The target is a bacterial CBS domain-containing protein.

Target sequence: MGGYDAAAIRQLVEHSAAAGTLDRQNHEALAGALDLQTLTLGDLLPQGQHPVKVAPDADVEAVQNAAACSGHLRILVQPDHTPESVPGVVHVRDTLTMEPSAPIQPLIQQALTLPSTTPLHEALASMRRNSRQLAAVTQDNRFTGVVTLTDVLRGVLPRAA

Starting minibinder: DEAAALRRFLLRNLRIARYIVRILEEMYLEDDDDDEGDDDDDDVRELIRRALRIWRRIARIIERLLRRV

Co-folded model of the target and the binder:
Amino acid sequence: MGGYDAAAIRQLVEHSAAAGTLDRQNHEALAGALDLQTLTLGDLLPQGQHPVKVAPDADVEAVQNAAACSGHLRILVQPDHTPESVPGVVHVRDTLTMEPSAPIQPLIQQALTLPSTTPLHEALASMRRNSRQLAAVTQDNRFTGVVTLTDVLRGVLPRAA
Amino acid sequence: DEAAALRRFLLRNLRIARYIVRILEEMYLEDDDDDEGDDDDDDVRELIRRALRIWRRIARIIERLLRRV
Repeated sequence: MGGYDAAAIRQLVEHSAAAGTLDRQNHEALAGALDLQTLTLGDLLPQGQHPVKVAPDADVEAVQNAAACSGHLRILVQPDHTPESVPGVVHVRDTLTMEPSAPIQPLIQQALTLPSTTPLHEALASMRRNSRQLAAVTQDNRFTGVVTLTDVLRGVLPRAA
Repeated sequence: DEAAALRRFLLRNLRIARYIVRILEEMYLEDDDDDEGDDDDDDVRELIRRALRIWRRIARIIERLLRRV
């Protein structure tokens, strides 16, 4: 990141607005660009959806019930005793041909994992590159929460100042 | 000097904006053809369209500012 003097950047923005070259919509767009330089996945965690999870020894019925109650199609898999471990993911559609009492272990996929310091645009690129709509966020290699593609997309939308 | 540093800042942000646009364009095409987003896809597609409109405009604004620097 180019770490340039924030005061000079503010002066350019203020000068351009005063000279009439920046209307309200352009000012909002530039404010959004400046915010993007500082936003990371860690900044989104309070806004992330609370994921529904099951234990690794759960069966198919538990996953289907969790999905039905929550409306989420991707259910996290994490042991109750290790909440700092990076969870796996089971997609409900993968359970549809299985017996309700079948174990879920063969269906568990590794979650895309990104450090909390990851800038939002890099997170977006990684989620696209890996075709993932959910990412586990870590801090110091410990699981701290999840973000969805929706969370990241909302985060890259500029806010009005 | 100050103008050179400002130019570098604008170029960095233009690169990021163009990168975001490219990612969003690719996700929009994948959403249509190979969609795994399921039941809430209308909300995601709307977010992608809105983000594309905004980030394309940001890129154009930065391009114009670079001509003045």

All structures and binding outcomes here come from computational prediction, not from measurement.

Problem: Consider the binder mutations L47Y, R50Y and W55F together. Do they raise, lower or preserve binding?

Solution: They lower predicted binding, so the starting design stays. In the binder's second helix, Leu47 rests on target Thr150, Leu153 and Arg154, and Arg50 on target Leu157. Binder Trp55 touches target Ala33 and Leu36 and hydrogen-bonds to the Val156 backbone. The mutant cannot be placed reliably. Phenylalanine cannot donate that bond, and the tyrosines add bulk, but no single cause is isolated.

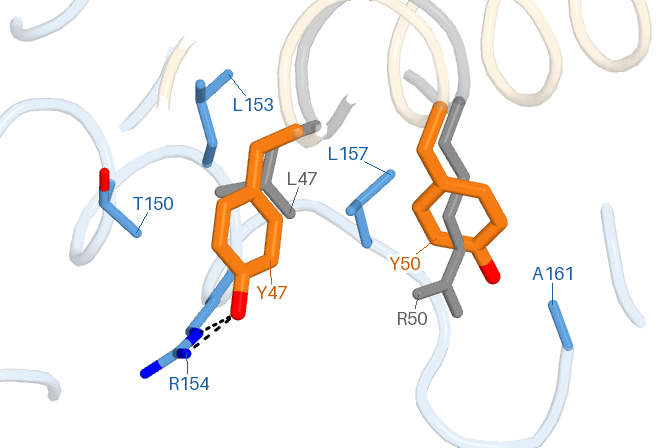
L47Y and R50Y near target Thr150, Leu153, Arg154 and Leu157, with old side chains gray, new ones orange and target residues blue. These views use one predicted model apiece and draw its polar contacts as dashes; the text counts only contacts that most of the models share.

Problem: If we introduce R50Q, should we expect the binder to improve?

Solution: No, expect no meaningful change, and the starting design stays. The shorter, uncharged glutamine only grazes target Leu157, while binder Phe9 picks up target Met1. Arginine's contact with Leu157 appears dispensable.

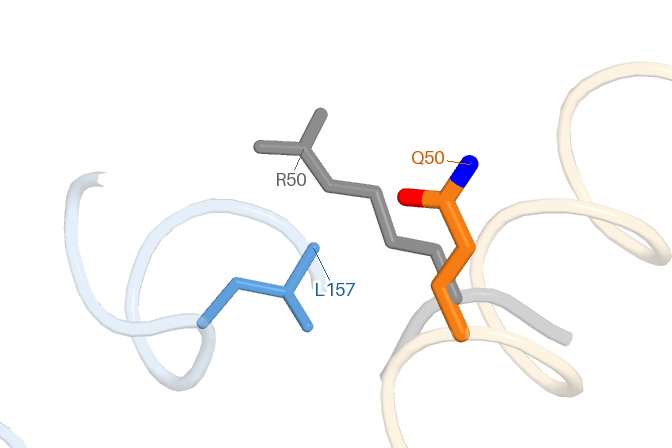
R50Q beside target Leu157.

Problem: Would you keep or drop a variant combining D38G and R50Q?

Solution: Either way, predicted binding doesn't shift, so we retain the starting design. Asp38, in the binder's loop, touches target Leu73, forms a salt bridge with Arg74 and hydrogen-bonds to His91. Glycine gives all this up, and binder Gln50 again just brushes target Leu157. These loop contacts probably contribute little.

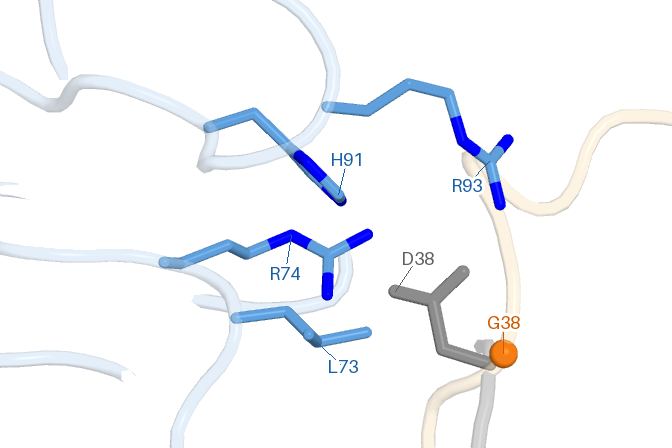
D38G near target Leu73, Arg74, His91 and Arg93.

Problem: Would you expect E2K, V44R and A51S to destabilise the complex?

Solution: No, predicted stability stays about the same, and nothing is carried forward. Lys2 loses the backbone hydrogen bond that binder Glu2 makes to target Tyr4. In the second helix, Arg44 reaches further than valine, hydrogen-bonding to target Gln133 and lying against Leu153. Binder Ser51, like alanine, makes only glancing contact, and Asp38 leaves target Leu73 and Arg74. Gains and losses may cancel.

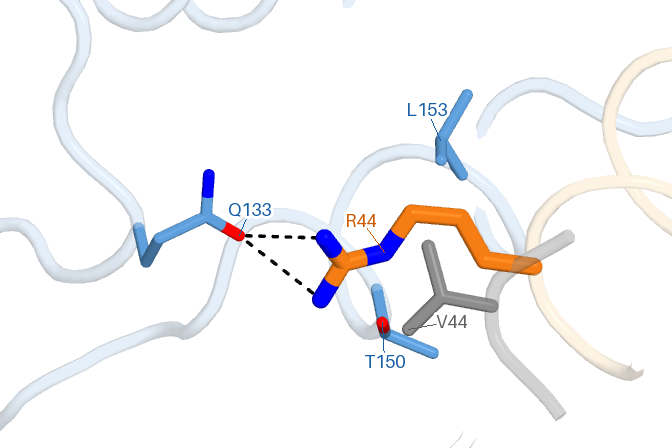
V44R near target Gln133, Thr150 and Leu153.

Problem: Can you tell whether W55H damages the interface?

Solution: It is predicted to benefit binding, and this becomes the best design so far. Histidine gives up tryptophan's packing against target Ala33 and Leu36 but keeps the hydrogen bond to the Val156 backbone. Both rings carry an NH donor, so the site may favor a compact donor over a broad hydrophobic surface.

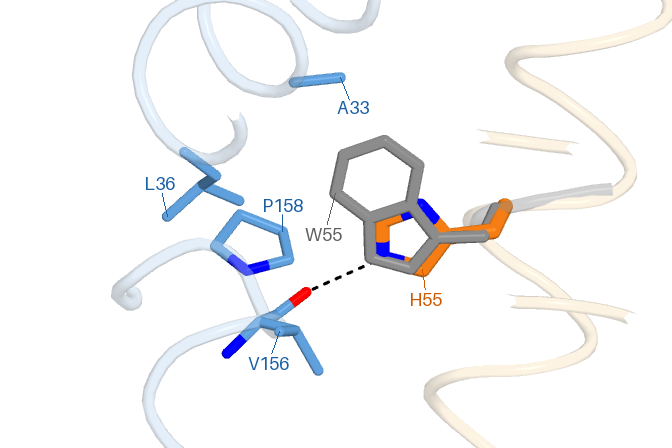
W55H among target Ala33, Leu36, Val156 and Pro158.

Problem: With His55 in the binder, does R50Q help or hurt?

Solution: Neither, by prediction, so the best design so far stands. Contact with target Leu157 again fades, and binder Glu36 loses a salt bridge to target Arg74. Neither interaction seems essential.

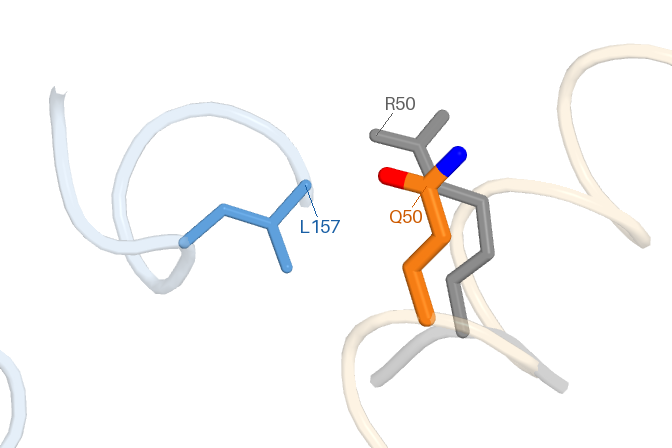
R50Q next to target Leu157.

Problem: Consider F9M. Does it raise, lower or preserve binding?

Solution: It lowers predicted binding and is discarded. Phe9, in the binder's first helix, sits against target Leu34, whereas methionine settles on target Ala8 and Ile9. Binder Asn13 also loses target Leu34, Ile16 loses target Gln37, and Glu36 loses target Arg74. The rigid ring may seat this helix better than a flexible chain does.

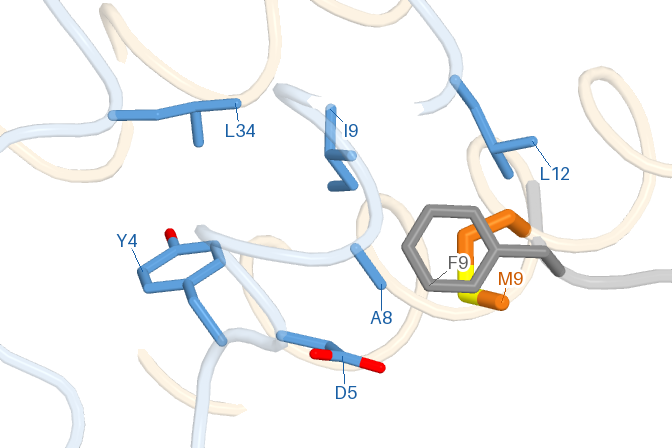
F9M near target Ala8, Ile9, Leu12 and Leu34.

Problem: If we introduce L24P, should we expect an improvement?

Solution: No, expect a large decline, so leucine stays. Binder Leu24 lies against target Leu124, and the mutant has no dependable placement on the target. Proline lacks the backbone NH needed for helical hydrogen bonding, so it probably distorts the first helix as well as removing leucine's fit.

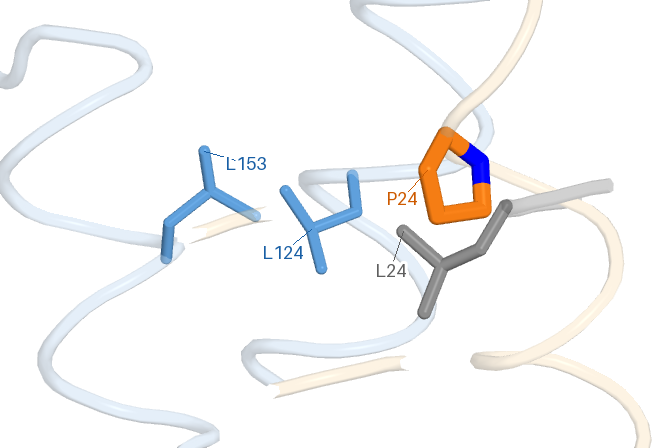
L24P near target Leu124 and Leu153.

Problem: Would you keep or drop the variant with L6K, E30Y and A51S?

Solution: Drop it, as predicted binding suffers. In the first helix, Lys6 abandons leucine's hydrophobic contact with target Leu12, and Tyr30 cannot replace glutamate's salt bridge to target Arg128. Binder Ser51 moves closer to target Leu157, but the whole binder shifts and its Leu47 leaves target Thr150. Either first-helix loss could matter, and this step cannot separate them.

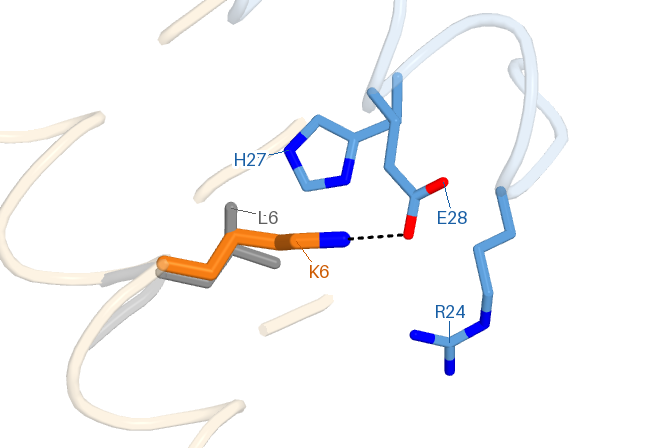
L6K, with the old binder laid onto the new pose, near target Arg24, His27 and Glu28.

Problem: Would you expect E36Q, I58G and R68I to destabilise the complex?

Solution: Yes, the complex is predicted to be less stable, and all are discarded. In the loop, Gln36 loses glutamate's salt bridge to target Arg74 and backbone hydrogen bond to Arg93. In the second helix, Gly58 gives up isoleucine's packing on target Ala33, Ile68 loses arginine's contact with target Thr21, and Ile62 leaves target Leu30. Glycine is a plausible culprit because it removes hydrophobic surface and loosens helices, but it is not tested alone.

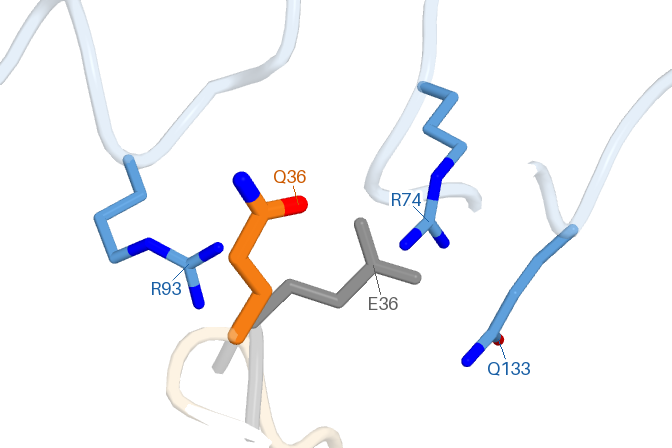
E36Q near target Arg74, Arg93 and Gln133.

Problem: Can you tell whether I23T and D43E damage the interface?

Solution: They are predicted to benefit binding, and both enter the best design so far. In the first helix, the smaller, more polar Thr23 keeps isoleucine's contacts with target Leu124, Ala125 and Arg128. In the second, Glu43 forms a salt bridge with target Arg154, where aspartate has no stable partner. Binder Ala5 also gains target Tyr4. Glutamate's extra reach is an appealing explanation, though the credit belongs to the pair.

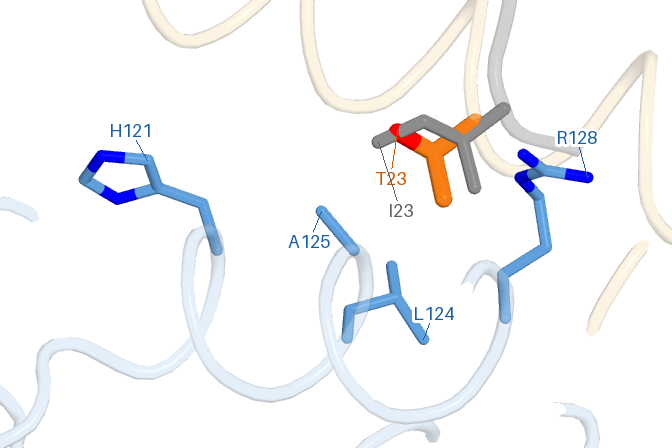
I23T among target His121, Leu124, Ala125 and Arg128.

Problem: Does combining M27L and L65M help or hurt?

Solution: It hurts predicted binding, so neither is kept. Binder Leu27 touches target Leu124, Arg128 and Leu149, just as methionine does. Late in the second helix, Met65 settles against target Leu22 and Leu30, where leucine only skims Leu30. Binder Ala5 loses target Tyr4. These contacts do not clearly explain the decline.

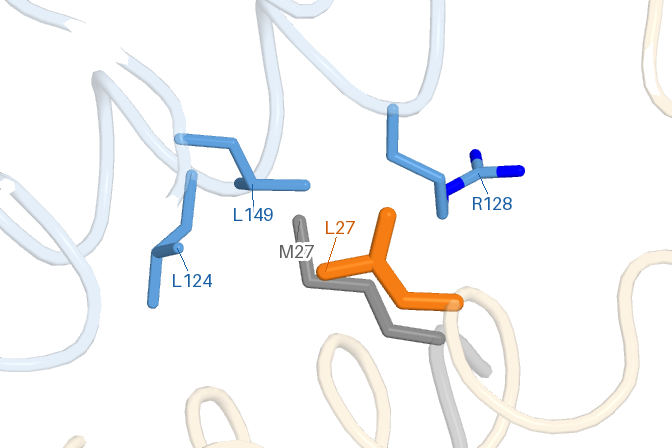
M27L among target Leu124, Arg128 and Leu149.

Problem: Consider D38G with L65M. Do they raise, lower or preserve binding?

Solution: They preserve predicted binding, leaving the best design so far unchanged. Gly38 removes only a faint loop contact with target Gln133. Binder Met65 engages target Leu30 as Ile61 lets go of it. Tolerance of Met65 here casts suspicion on M27L in the previous step, perhaps because branched leucine fits less well than flexible methionine.

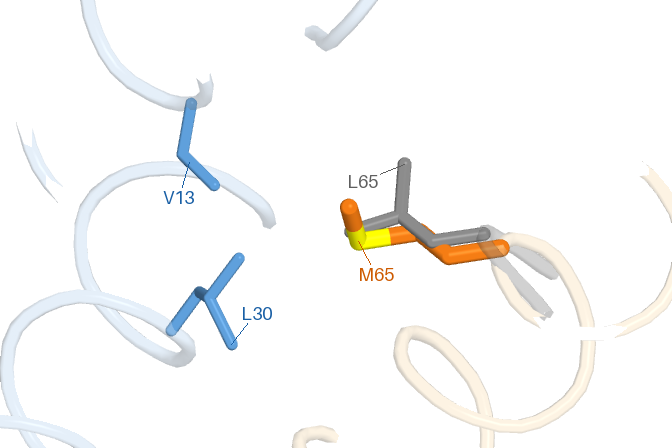
L65M near target Val13 and Leu30.

Problem: If we introduce D1A, E2S and I54F, should we expect an improvement?

Solution: Yes, improvement is expected, and all three join the best design so far. Binder positions 1 and 2 have no lasting target contact before or after. In the second helix, Phe54 keeps isoleucine's contact with target Pro158 and extends to Ala29 and Ala33. Binder Ala51 gains target Leu157, and Ile58 gains target Leu30. The ring plausibly fills space beside the small alanines, although removing the terminal negative charges may also contribute.

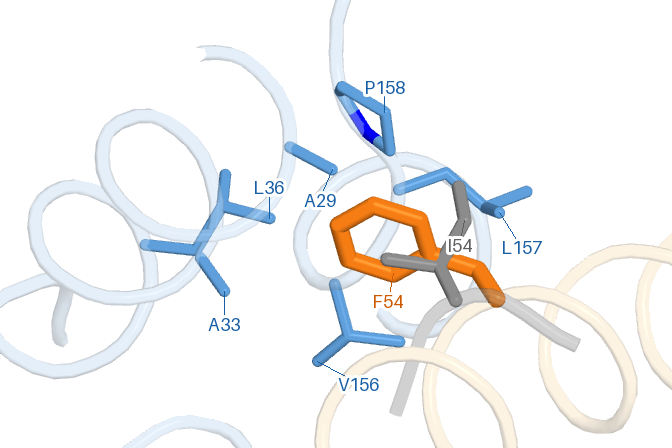
I54F among target Ala29, Ala33, Leu36 and Pro158.

Problem: Would you keep or drop the variant with L6M, I20V and L24F?

Solution: Drop it, as predicted binding falls sharply. In the first helix, Met6 meets target Leu12 more fully than leucine does, and Val20 keeps isoleucine's contact with target His121. Binder Phe24 reaches beyond target Leu124 to Leu153 and Val156, but Thr23 and Glu26 both stop packing against target Arg128. The larger ring may wedge the helix away, though the other mutations could share the blame.

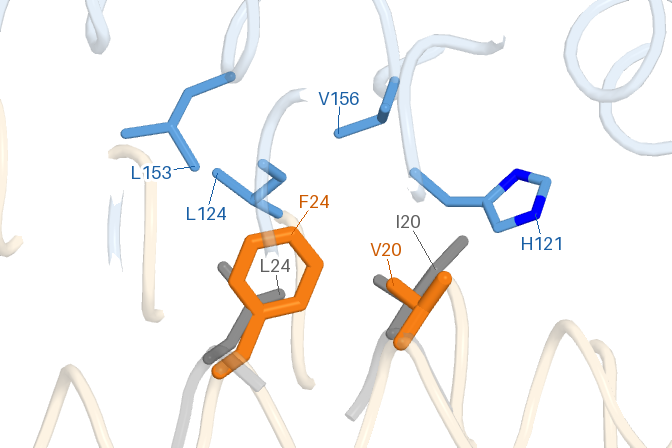
L24F and I20V near target His121, Leu124, Leu153 and Val156.

Problem: Would you expect R50Q to destabilise the complex now?

Solution: No, predicted stability holds, and arginine stays. This time glutamine maintains the packing against target Leu157, and binder Leu6 gains target Leu12. The contact apparently needs no positive charge.

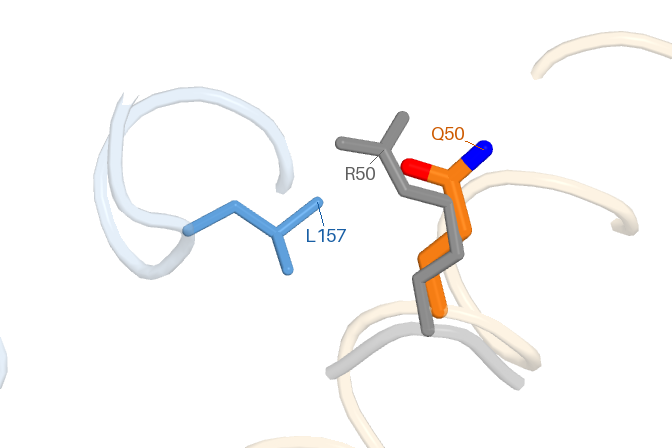
R50Q alongside target Leu157.

The best design overall carries D1A, E2S, I23T, D43E, I54F and W55H. It is predicted to bind far better than the starting design, with a confidently modelled interface.

Final sequence: ASAAALRRFLLRNLRIARYIVRTLEEMYLEDDDDDEGDDDDDEVRELIRRALRFHRRIARIIERLLRRV

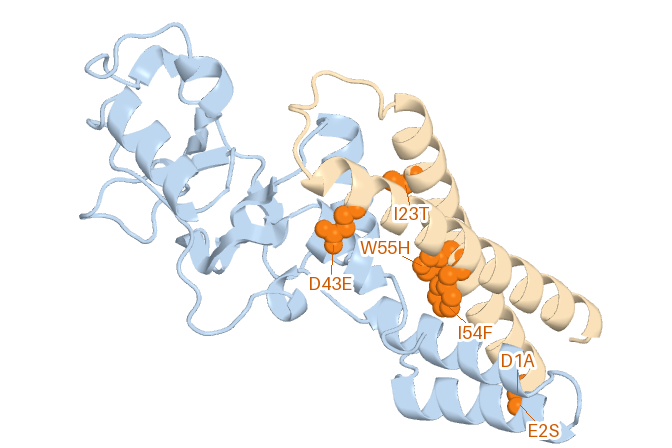
The final complex, with the target pale blue, the binder pale orange and side chains that differ from the start as orange spheres.

The predictions favor two intact helices with hydrophobic contacts and well-placed polar partners. On the binder's first helix, they favor aromatic Phe9 against target Ile9, Val13 and Leu34, with Thr23, medium-sized Leu24 and flexible Met27 around target Leu124. Acidic binder residues Glu26 and Glu30 pair with target Arg128.

On the second helix, the favored design has acidic Glu43 reaching target Arg154, Leu47 against target Leu153, and a compact donor, His55, facing the target's Val156 backbone. Aromatic Phe54 and aliphatic Ile58 together cover target Ala29, Leu30, Ala33 and Pro158. Binder position 50 tolerates glutamine, and the loop's Asp38 appears dispensable.

The predictions argue against proline at binder position 24 and methionine at 9. Less certainly, since these mutations come in groups, they discourage extra bulk at 24, leucine at 27, glycine at 58, and loss of the acid at 30 or the donor at 55.